# Mutating a nanobody against a Roadblock/LAMTOR2 protein

The target is a Roadblock/LAMTOR2 domain-containing protein from Desulfomonile tiedjei.

Target sequence: MADLVLTKQSLDRIDEILGNLLGRSGAHTVLLIDKAGQLISFQGSMDQEKVASLAALTAANYGATTAIARLFGEEEFTLLFHKGKVENIHFSNVGDEYLMITIFNNNTHLGLVRLEVRKGLEEIEAMFAENLRQWFNT

Starting nanobody, numbered sequentially along the chain: QVQLVESGGGLVRPGGSLRLSCAASGSIFGIRYMGWYRQAPGKQRELVARISGAGNTYYADSVKGRFTISRDNAKNAVYLQMNSLKPEDTAVYYCNAFKVLGPVESYWGQGTQVTVSS

Here is the predicted structure of the unmutated complex.
């Protein structure tokens, strides 16, 4: 599964999906990262050095919140969202190995962001499923 | 070990046009994004436009509708078509390449001057 993300074709498709997500959601920055904090793809206005730091920090944040959820007998929380005075951060799983991090301000709202993130997740998962099907048919 | 070579800057009247070019060479694997930043005297460097390998673009609000970024993946080159130039577009323009997958790295050109003046 991880090798399917590292191909040029898959990365180009992921960039396209994130770009569309950014435009439709009104978010200003979106990242796809692995759970070790490696940056895979991003779109938007945030400075690239900040994006790299954010990838590491949000991966750690997600790991800690998942550990907390497990203390309550939950596999994970169904919504992970940080609301700031100006900036907001939404977390979503992409399969078992990746996270989508969406950053937005008052130009949009959580409901729209969640809707568009779900569409983007479905597109990425469809791409993973198609790549896996092609792998087994070769 | 990525080398970025910029060209196309110059002096132009308000309302004029320029086209900037930037070619990347060397160890280009993992470069997923290329773009243009600018820095006016006494100001911080700011993102102008970015393009992904897939062709997705981002533009700063101040240039949206006037500037167009494009990419030639076969040549590992990026272009910035700047139309309807204004005096506030005066700056040194820097090509940038951003590497992901593994250590995140940013590469910068030496810059090309764009001056918009009567």
């Amino acid at each position: 599964m991880a090798d399917l993300v590292l191909t040029k074709q898959s990365l180009d498709r992921i960039d396209e999906i994130l770009g569309n997500l950014l435009g439709r959601s009104g978010a200003h920055t979106v990242l796809l990262i692995d759970k070790a904090g490696q940056l895979i793809s991003f779109q938007g206005s945030m400075d690239q050095e900040k994006v790299a730091s954010l990838a590491a920090l949000t991966a750690a944040n997600y790991g800690a919140t998942t550990a907390i959820a497990r203390l309550f007998g939950e596999e994970e929380f169904t919504l992970l969202f940080h609301k700031g005075k100006v900036e907001n951060i939404h977390f979503s799983n992409v399969g078992d190995e990746y996270l989508m991090i969406t950053i937005f301000n008052n130009n949009t709202h959580l409901g729209l962001v969640r809707l568009e993130v779900r569409k983007g997740l479905e597109e990425i998962e469809a791409m993973f499923a198609e790549n896996l099907r092609q792998w087994f048919n070769t | 070990q990525v080398q970025l070579v910029e060209s196309g800057g110059g002096l132009v009247r308000p309302g004029g046009s320029l086209r900037l070019s930037c070619a990347a060479s060397g160890s280009i694997f993992g470069i997923r994004y290329m773009g243009w930043y600018r820095q006016a005297p006494g100001k911080q460097r700011e993102l102008v436009a970015r393009i992904s390998g897939a062709g997705n673009t981002y533009y700063a609000d101040s240039v949206k509708g006037r500037f167009t970024i494009s990419r030639d993946n076969a040549k590992n080159a990026v272009y910035l078509q700047m139309n309807s130039l204004k005096p506030e577009d005066t700056a040194v323009y820097y090509c940038n390449a951003f590497k992901v997958l593994g250590p995140v790295e940013s590469y910068w050109g030496q810059g090309t001057q764009v001056t918009v003046s009567s």

All structures and outcomes here are computed predictions, untested by experiment.

## V104L

What happens when valine 104 in the binder's CDR3 becomes leucine?

V104L is predicted to be tolerated, with no clear gain, so the starting design stays. Both side chains rest against target L39 and A52, and the extra carbon finds no new partner.

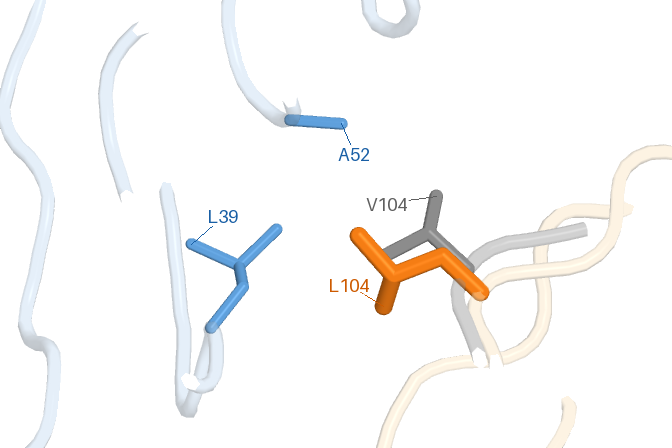
V104L beside target L39 and A52, with the old side chain gray, the new one orange and target residues blue. Here and below, any dashes link polar atoms that lie close in one sampled model; the text counts only contacts that most of the models share.

## N96F

How does phenylalanine compare with asparagine at CDR3 position 96?

N96F leaves predicted binding about the same and is not kept. A hydrogen bond to target Q48 gives way to packing. Binder S106 also loses its bond to Q48, while binder Y37 gains contacts with target D47 and Q48, so gains and losses may cancel.

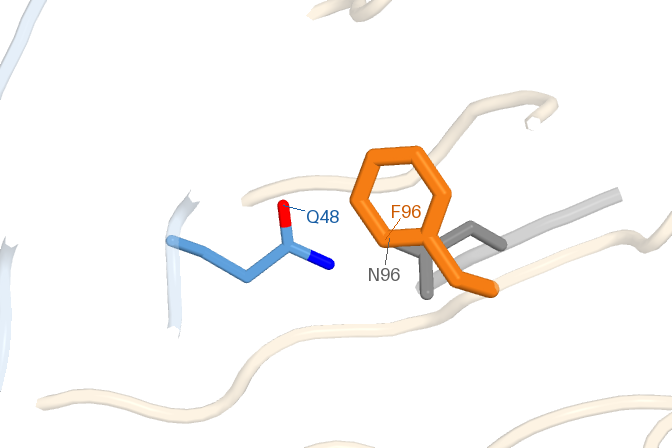
N96F next to target Q48.

## V104A

What does shortening binder V104 to alanine do?

Predicted binding is stronger, and V104A becomes the best design so far. Alanine loses contact with target L39 and only grazes A52. Elsewhere, binder R50, A54 and N56 gain contacts with target M46, D15 and Q43, respectively. Less bulk here may let CDR2 settle closer.

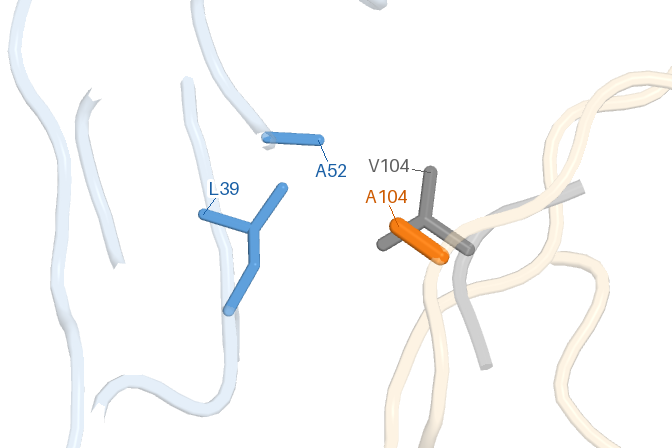
V104A with target L39 and A52.

## F98L

How does the design respond to leucine at CDR3 position 98?

F98L comes out behind the best design so far in the prediction. Phenylalanine lies against target L39, F42 and Q48, whereas leucine no longer reaches L39. Binder L101 also loses contact with target I40. The broad ring probably fills this largely hydrophobic patch better.

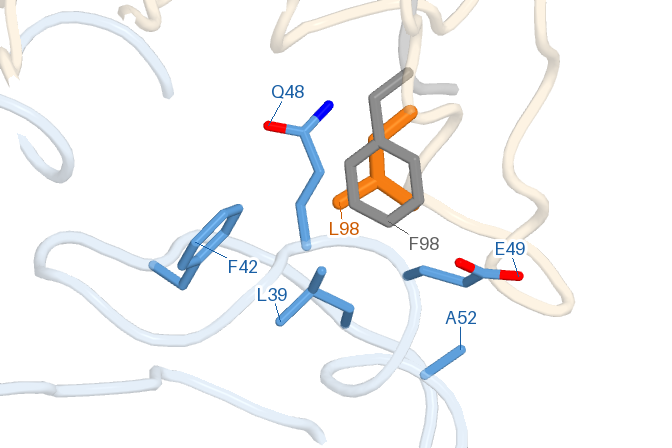
F98L among target L39, F42, Q48, E49 and A52.

## S106A

What follows from removing the hydroxyl of S106 in CDR3?

Predicted affinity is essentially unchanged by S106A, and serine stays. Its hydrogen bonds to target Q48 and E49 disappear, while binder Y37 gains one to target D47. Such bonds may add little overall, since water can satisfy the same groups.

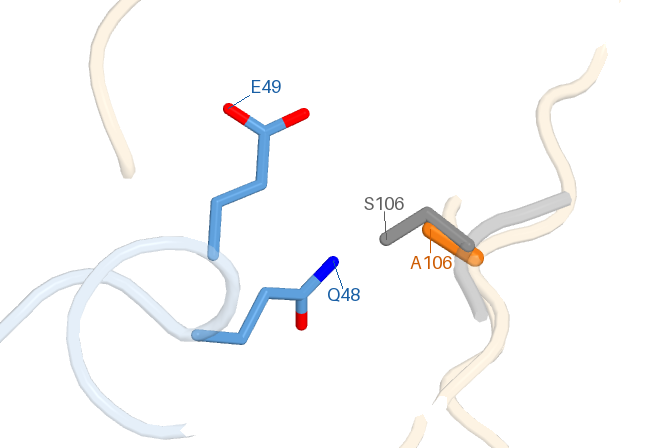
S106A near target Q48 and E49.

## R32T

What if arginine 32 in CDR1 becomes threonine?

With R32T, the modelled interaction gets much weaker. Arginine forms salt bridges with D12 and D15 on a target helix, lies against L11 and hydrogen-bonds to its backbone. Threonine holds no lasting contact, probably lacking both the reach and the charge for this acidic surface.

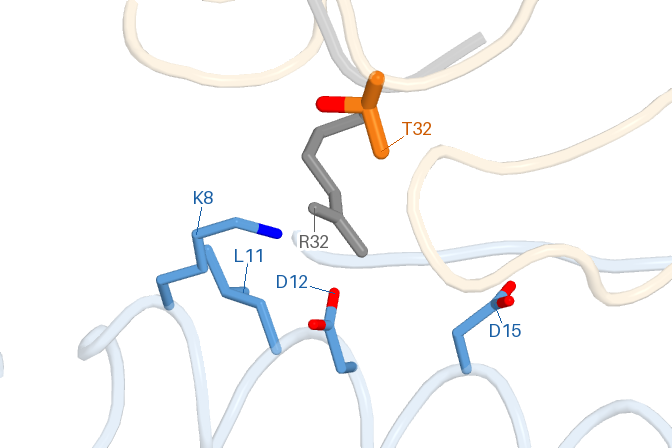
R32T facing target K8, L11, D12 and D15.

## R50D

What is the effect of reversing the charge at CDR2 position 50?

R50D is predicted to be severely damaging. Arginine leans on target F42 and hydrogen-bonds to the backbone of G44 and M46. Aspartate is shorter and cannot donate to backbone carbonyls, a plausible cause, although the variant has no reliable modelled placement to examine.

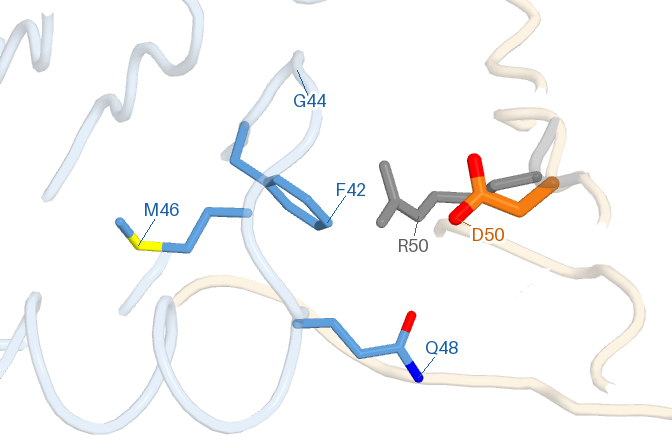
R50D laid onto the earlier design's pose, with target F42, G44, M46 and Q48.

## Y58S

How does serine fare in place of tyrosine 58 in CDR2?

Predicted affinity falls with Y58S. The ring covers G44 and S45 in a target loop, which serine scarcely reaches. Glycine leaves the backbone exposed, and a flat ring seems to suit that surface better than a short polar group.

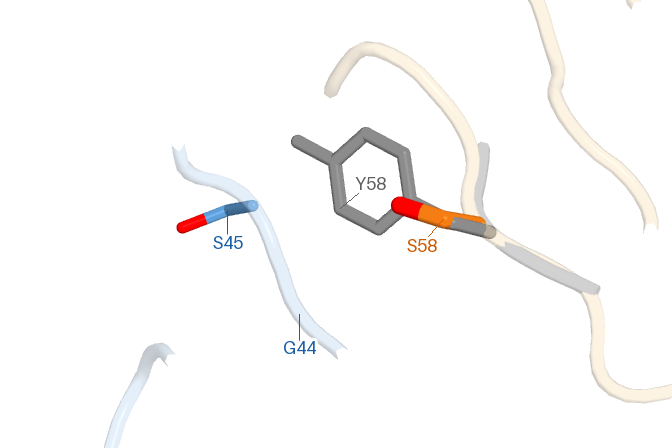
Y58S beside target G44 and S45.

## G102Y

What happens when glycine 102 in CDR3 becomes tyrosine?

Predicted binding is weaker for G102Y. The glycine backbone hydrogen-bonds to target Q38, while tyrosine loses that bond and merely brushes Q38 and L6. Binder L101 also loses contact with target L11, suggesting that glycine permits a loop shape that tyrosine disturbs.

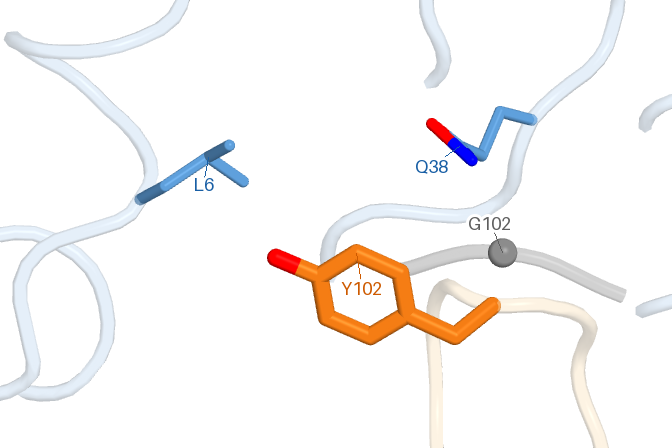
G102Y with target L6 and Q38.

## S52D

What does aspartate do in place of serine 52 in CDR2?

S52D is predicted to be advantageous and joins V104A in the best design so far. Serine only skims target D15 and Q43, whereas aspartate sits against D15 and hydrogen-bonds to Q43. Binder G53 and N56 gain hydrogen bonds to D15, although binder Y33 loses its own. The rearranged network apparently outweighs the cost of bringing negative charges together.

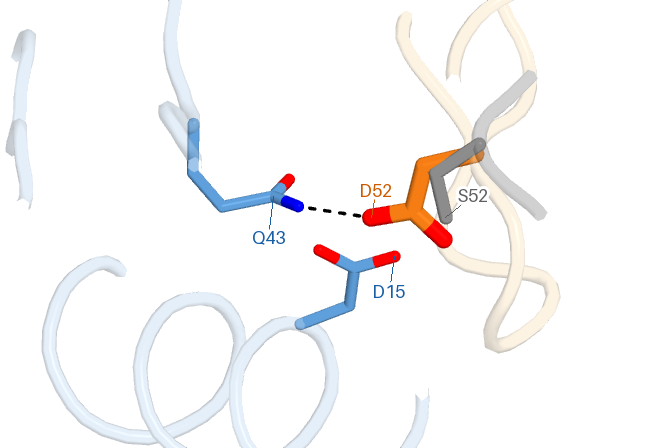
S52D near target D15 and Q43.

## A54Y

How does enlarging alanine 54 in CDR2 to tyrosine affect the design?

Predicted affinity rises, so A54Y is carried forward with S52D/V104A. Alanine already touches target D15 and E16. Tyrosine extends that contact to D12 and hydrogen-bonds to E16, while its backbone bonds to D15. A ring with a polar tip seems well suited to covering this acidic helix.

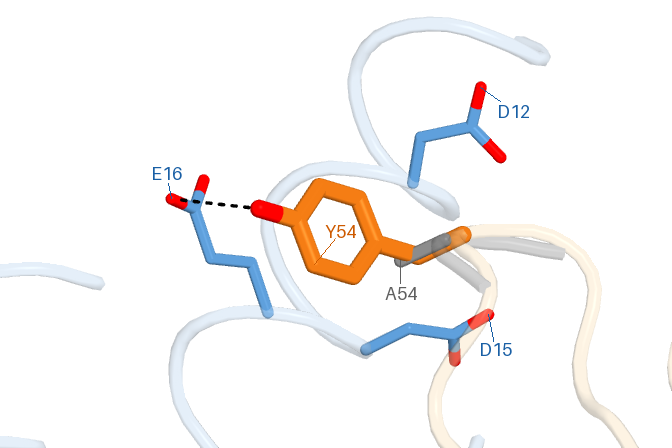
A54Y alongside target D12, D15 and E16.

## R32I

What comes of putting isoleucine at binder position 32?

R32I comes out far behind the best design so far in the prediction, and its placement on the target is uncertain. Isoleucine might suit target L11, but it cannot replace arginine's salt bridges to D12 and D15. Together with R32T, this suggests a need for length and positive charge.

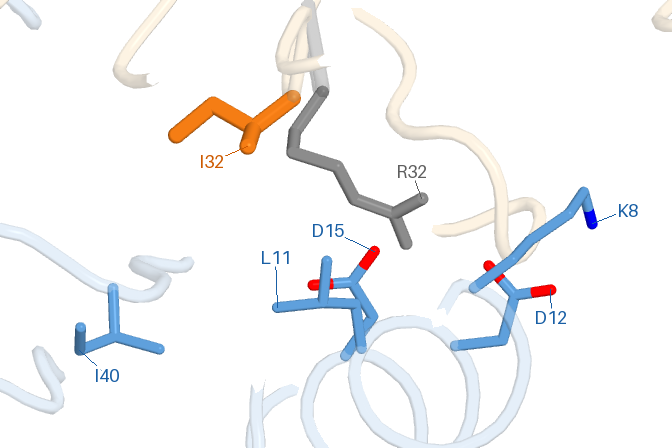
R32I overlaid on the earlier design's pose, with target K8, L11, D12, D15 and I40.

## S106D

What if binder S106 becomes aspartate?

Predicted affinity falls sharply with S106D, and no dependable bound arrangement emerges. Serine hydrogen-bonds to target Q48 and E49, but S106A gives up those bonds at little predicted cost. The likelier problem is therefore added bulk or a negative charge beside E49.

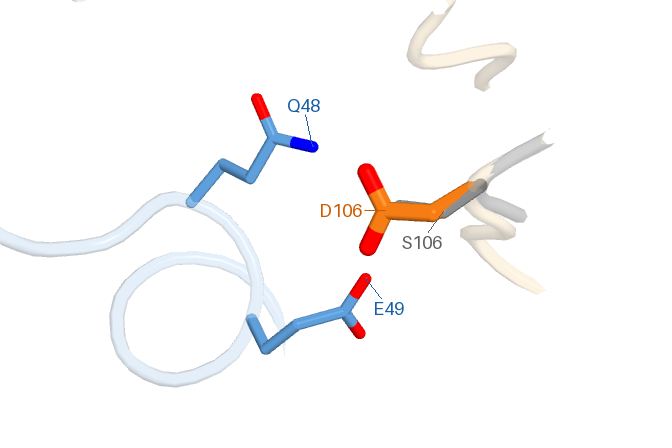
S106D placed on the earlier design's pose, with target Q48 and E49.

## F98N

How does asparagine compare with phenylalanine at binder position 98?

F98N makes predicted binding much weaker, and the complex cannot be modelled with confidence. A small polar amide is probably a poor substitute for the ring against target L39, F42 and Q48. The milder loss with leucine suggests that hydrophobicity and size both matter.

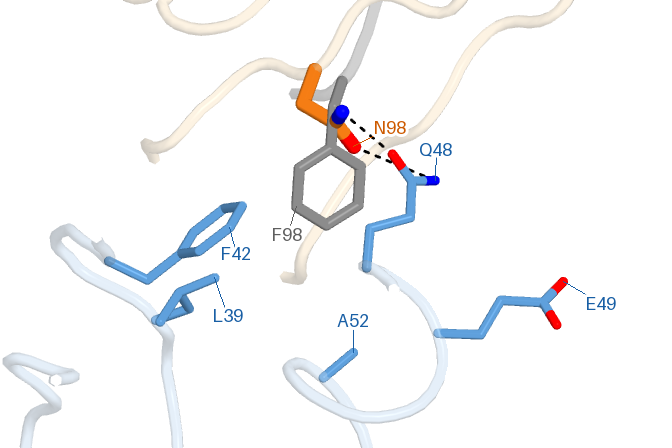
F98N amid target L39, F42, Q48, E49 and A52.

## Y33D

What results from exchanging tyrosine 33 in CDR1 for aspartate?

Y33D is predicted to be highly damaging. Aspartate still touches target F42 but loses tyrosine's hydrogen bonds to S41 and the F42 backbone. Binder G53 and Y54 also lose their contacts with target D15, so tyrosine may both anchor the target strand and support CDR2.

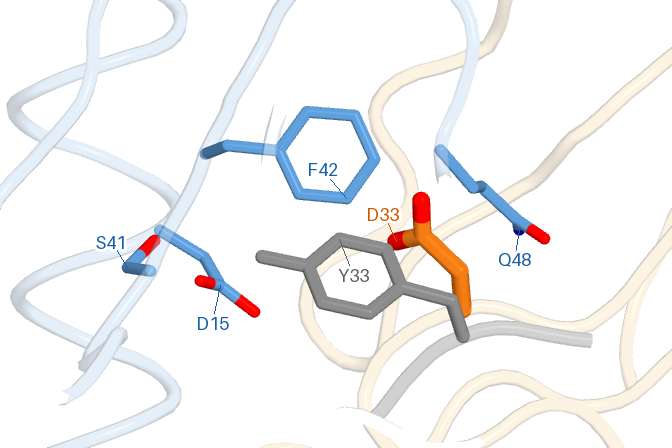
Y33D with target D15, S41, F42 and Q48.

## D52M

What happens when binder D52 becomes methionine?

The modelled interaction gets far weaker with D52M, so aspartate stays. Methionine removes the like charge near target D15 and rests on F42 and Q43, but the hydrogen bond to Q43 is gone. Binder Y54 and N56 also lose bonds to D15. The polar network appears to be worth more than relief from repulsion.

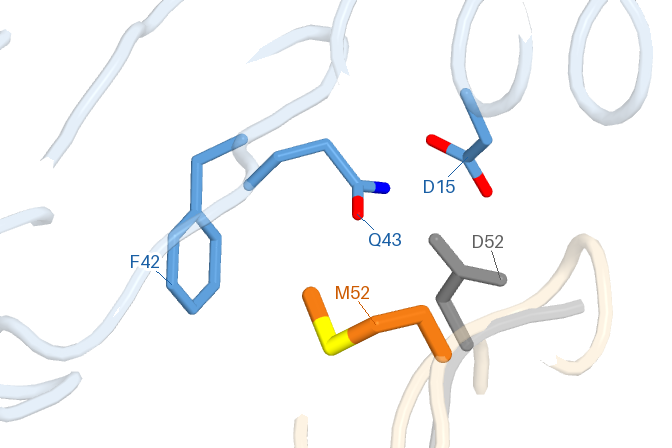
D52M beside target D15, F42 and Q43.

## S52D/A54Y/V104A

The best design overall carries S52D/A54Y/V104A. Its predicted binding is far stronger than that of the starting nanobody, and its interface is modelled with confidence.

Final sequence: QVQLVESGGGLVRPGGSLRLSCAASGSIFGIRYMGWYRQAPGKQRELVARIDGYGNTYYADSVKGRFTISRDNAKNAVYLQMNSLKPEDTAVYYCNAFKVLGPAESYWGQGTQVTVSS

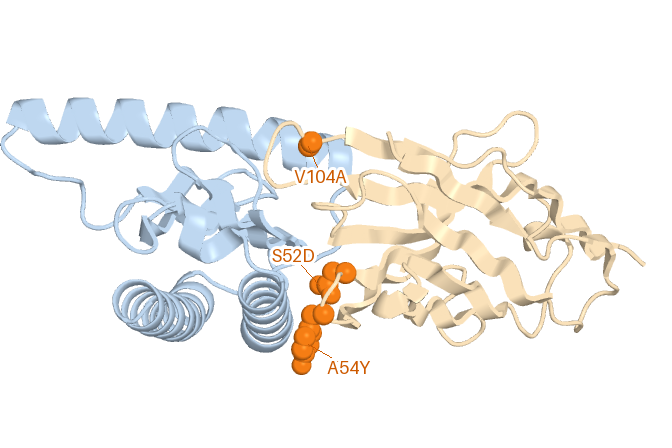
The final complex, with the target pale blue, the binder pale orange and the S52D/A54Y/V104A side chains as orange spheres.

## What this target wants from a binder

Along the target's acidic helix, the predictions favor a long, positive arginine at binder position 32 and a tyrosine at 54. At binder position 52 they prefer aspartate to serine or methionine, apparently because its hydrogen-bond network compensates for the nearby negative charge.

Across the target's strand and loops from L39 to S45, they favor aromatic side chains at binder positions 33, 58 and 98, with arginine at 50 to reach the backbone. Binder V100 and L101 add hydrophobic contact, though neither is varied. Elsewhere in CDR3, small residues do well: glycine at 102, alanine at 104, and serine or alanine at 106.

The predictions argue against aspartate at binder positions 33, 50 and 106, shorter neutral residues at 32, loss of the rings at 58 and 98, and tyrosine at 102. Extra hydrophobic bulk at 96 or 104 brings no predicted benefit.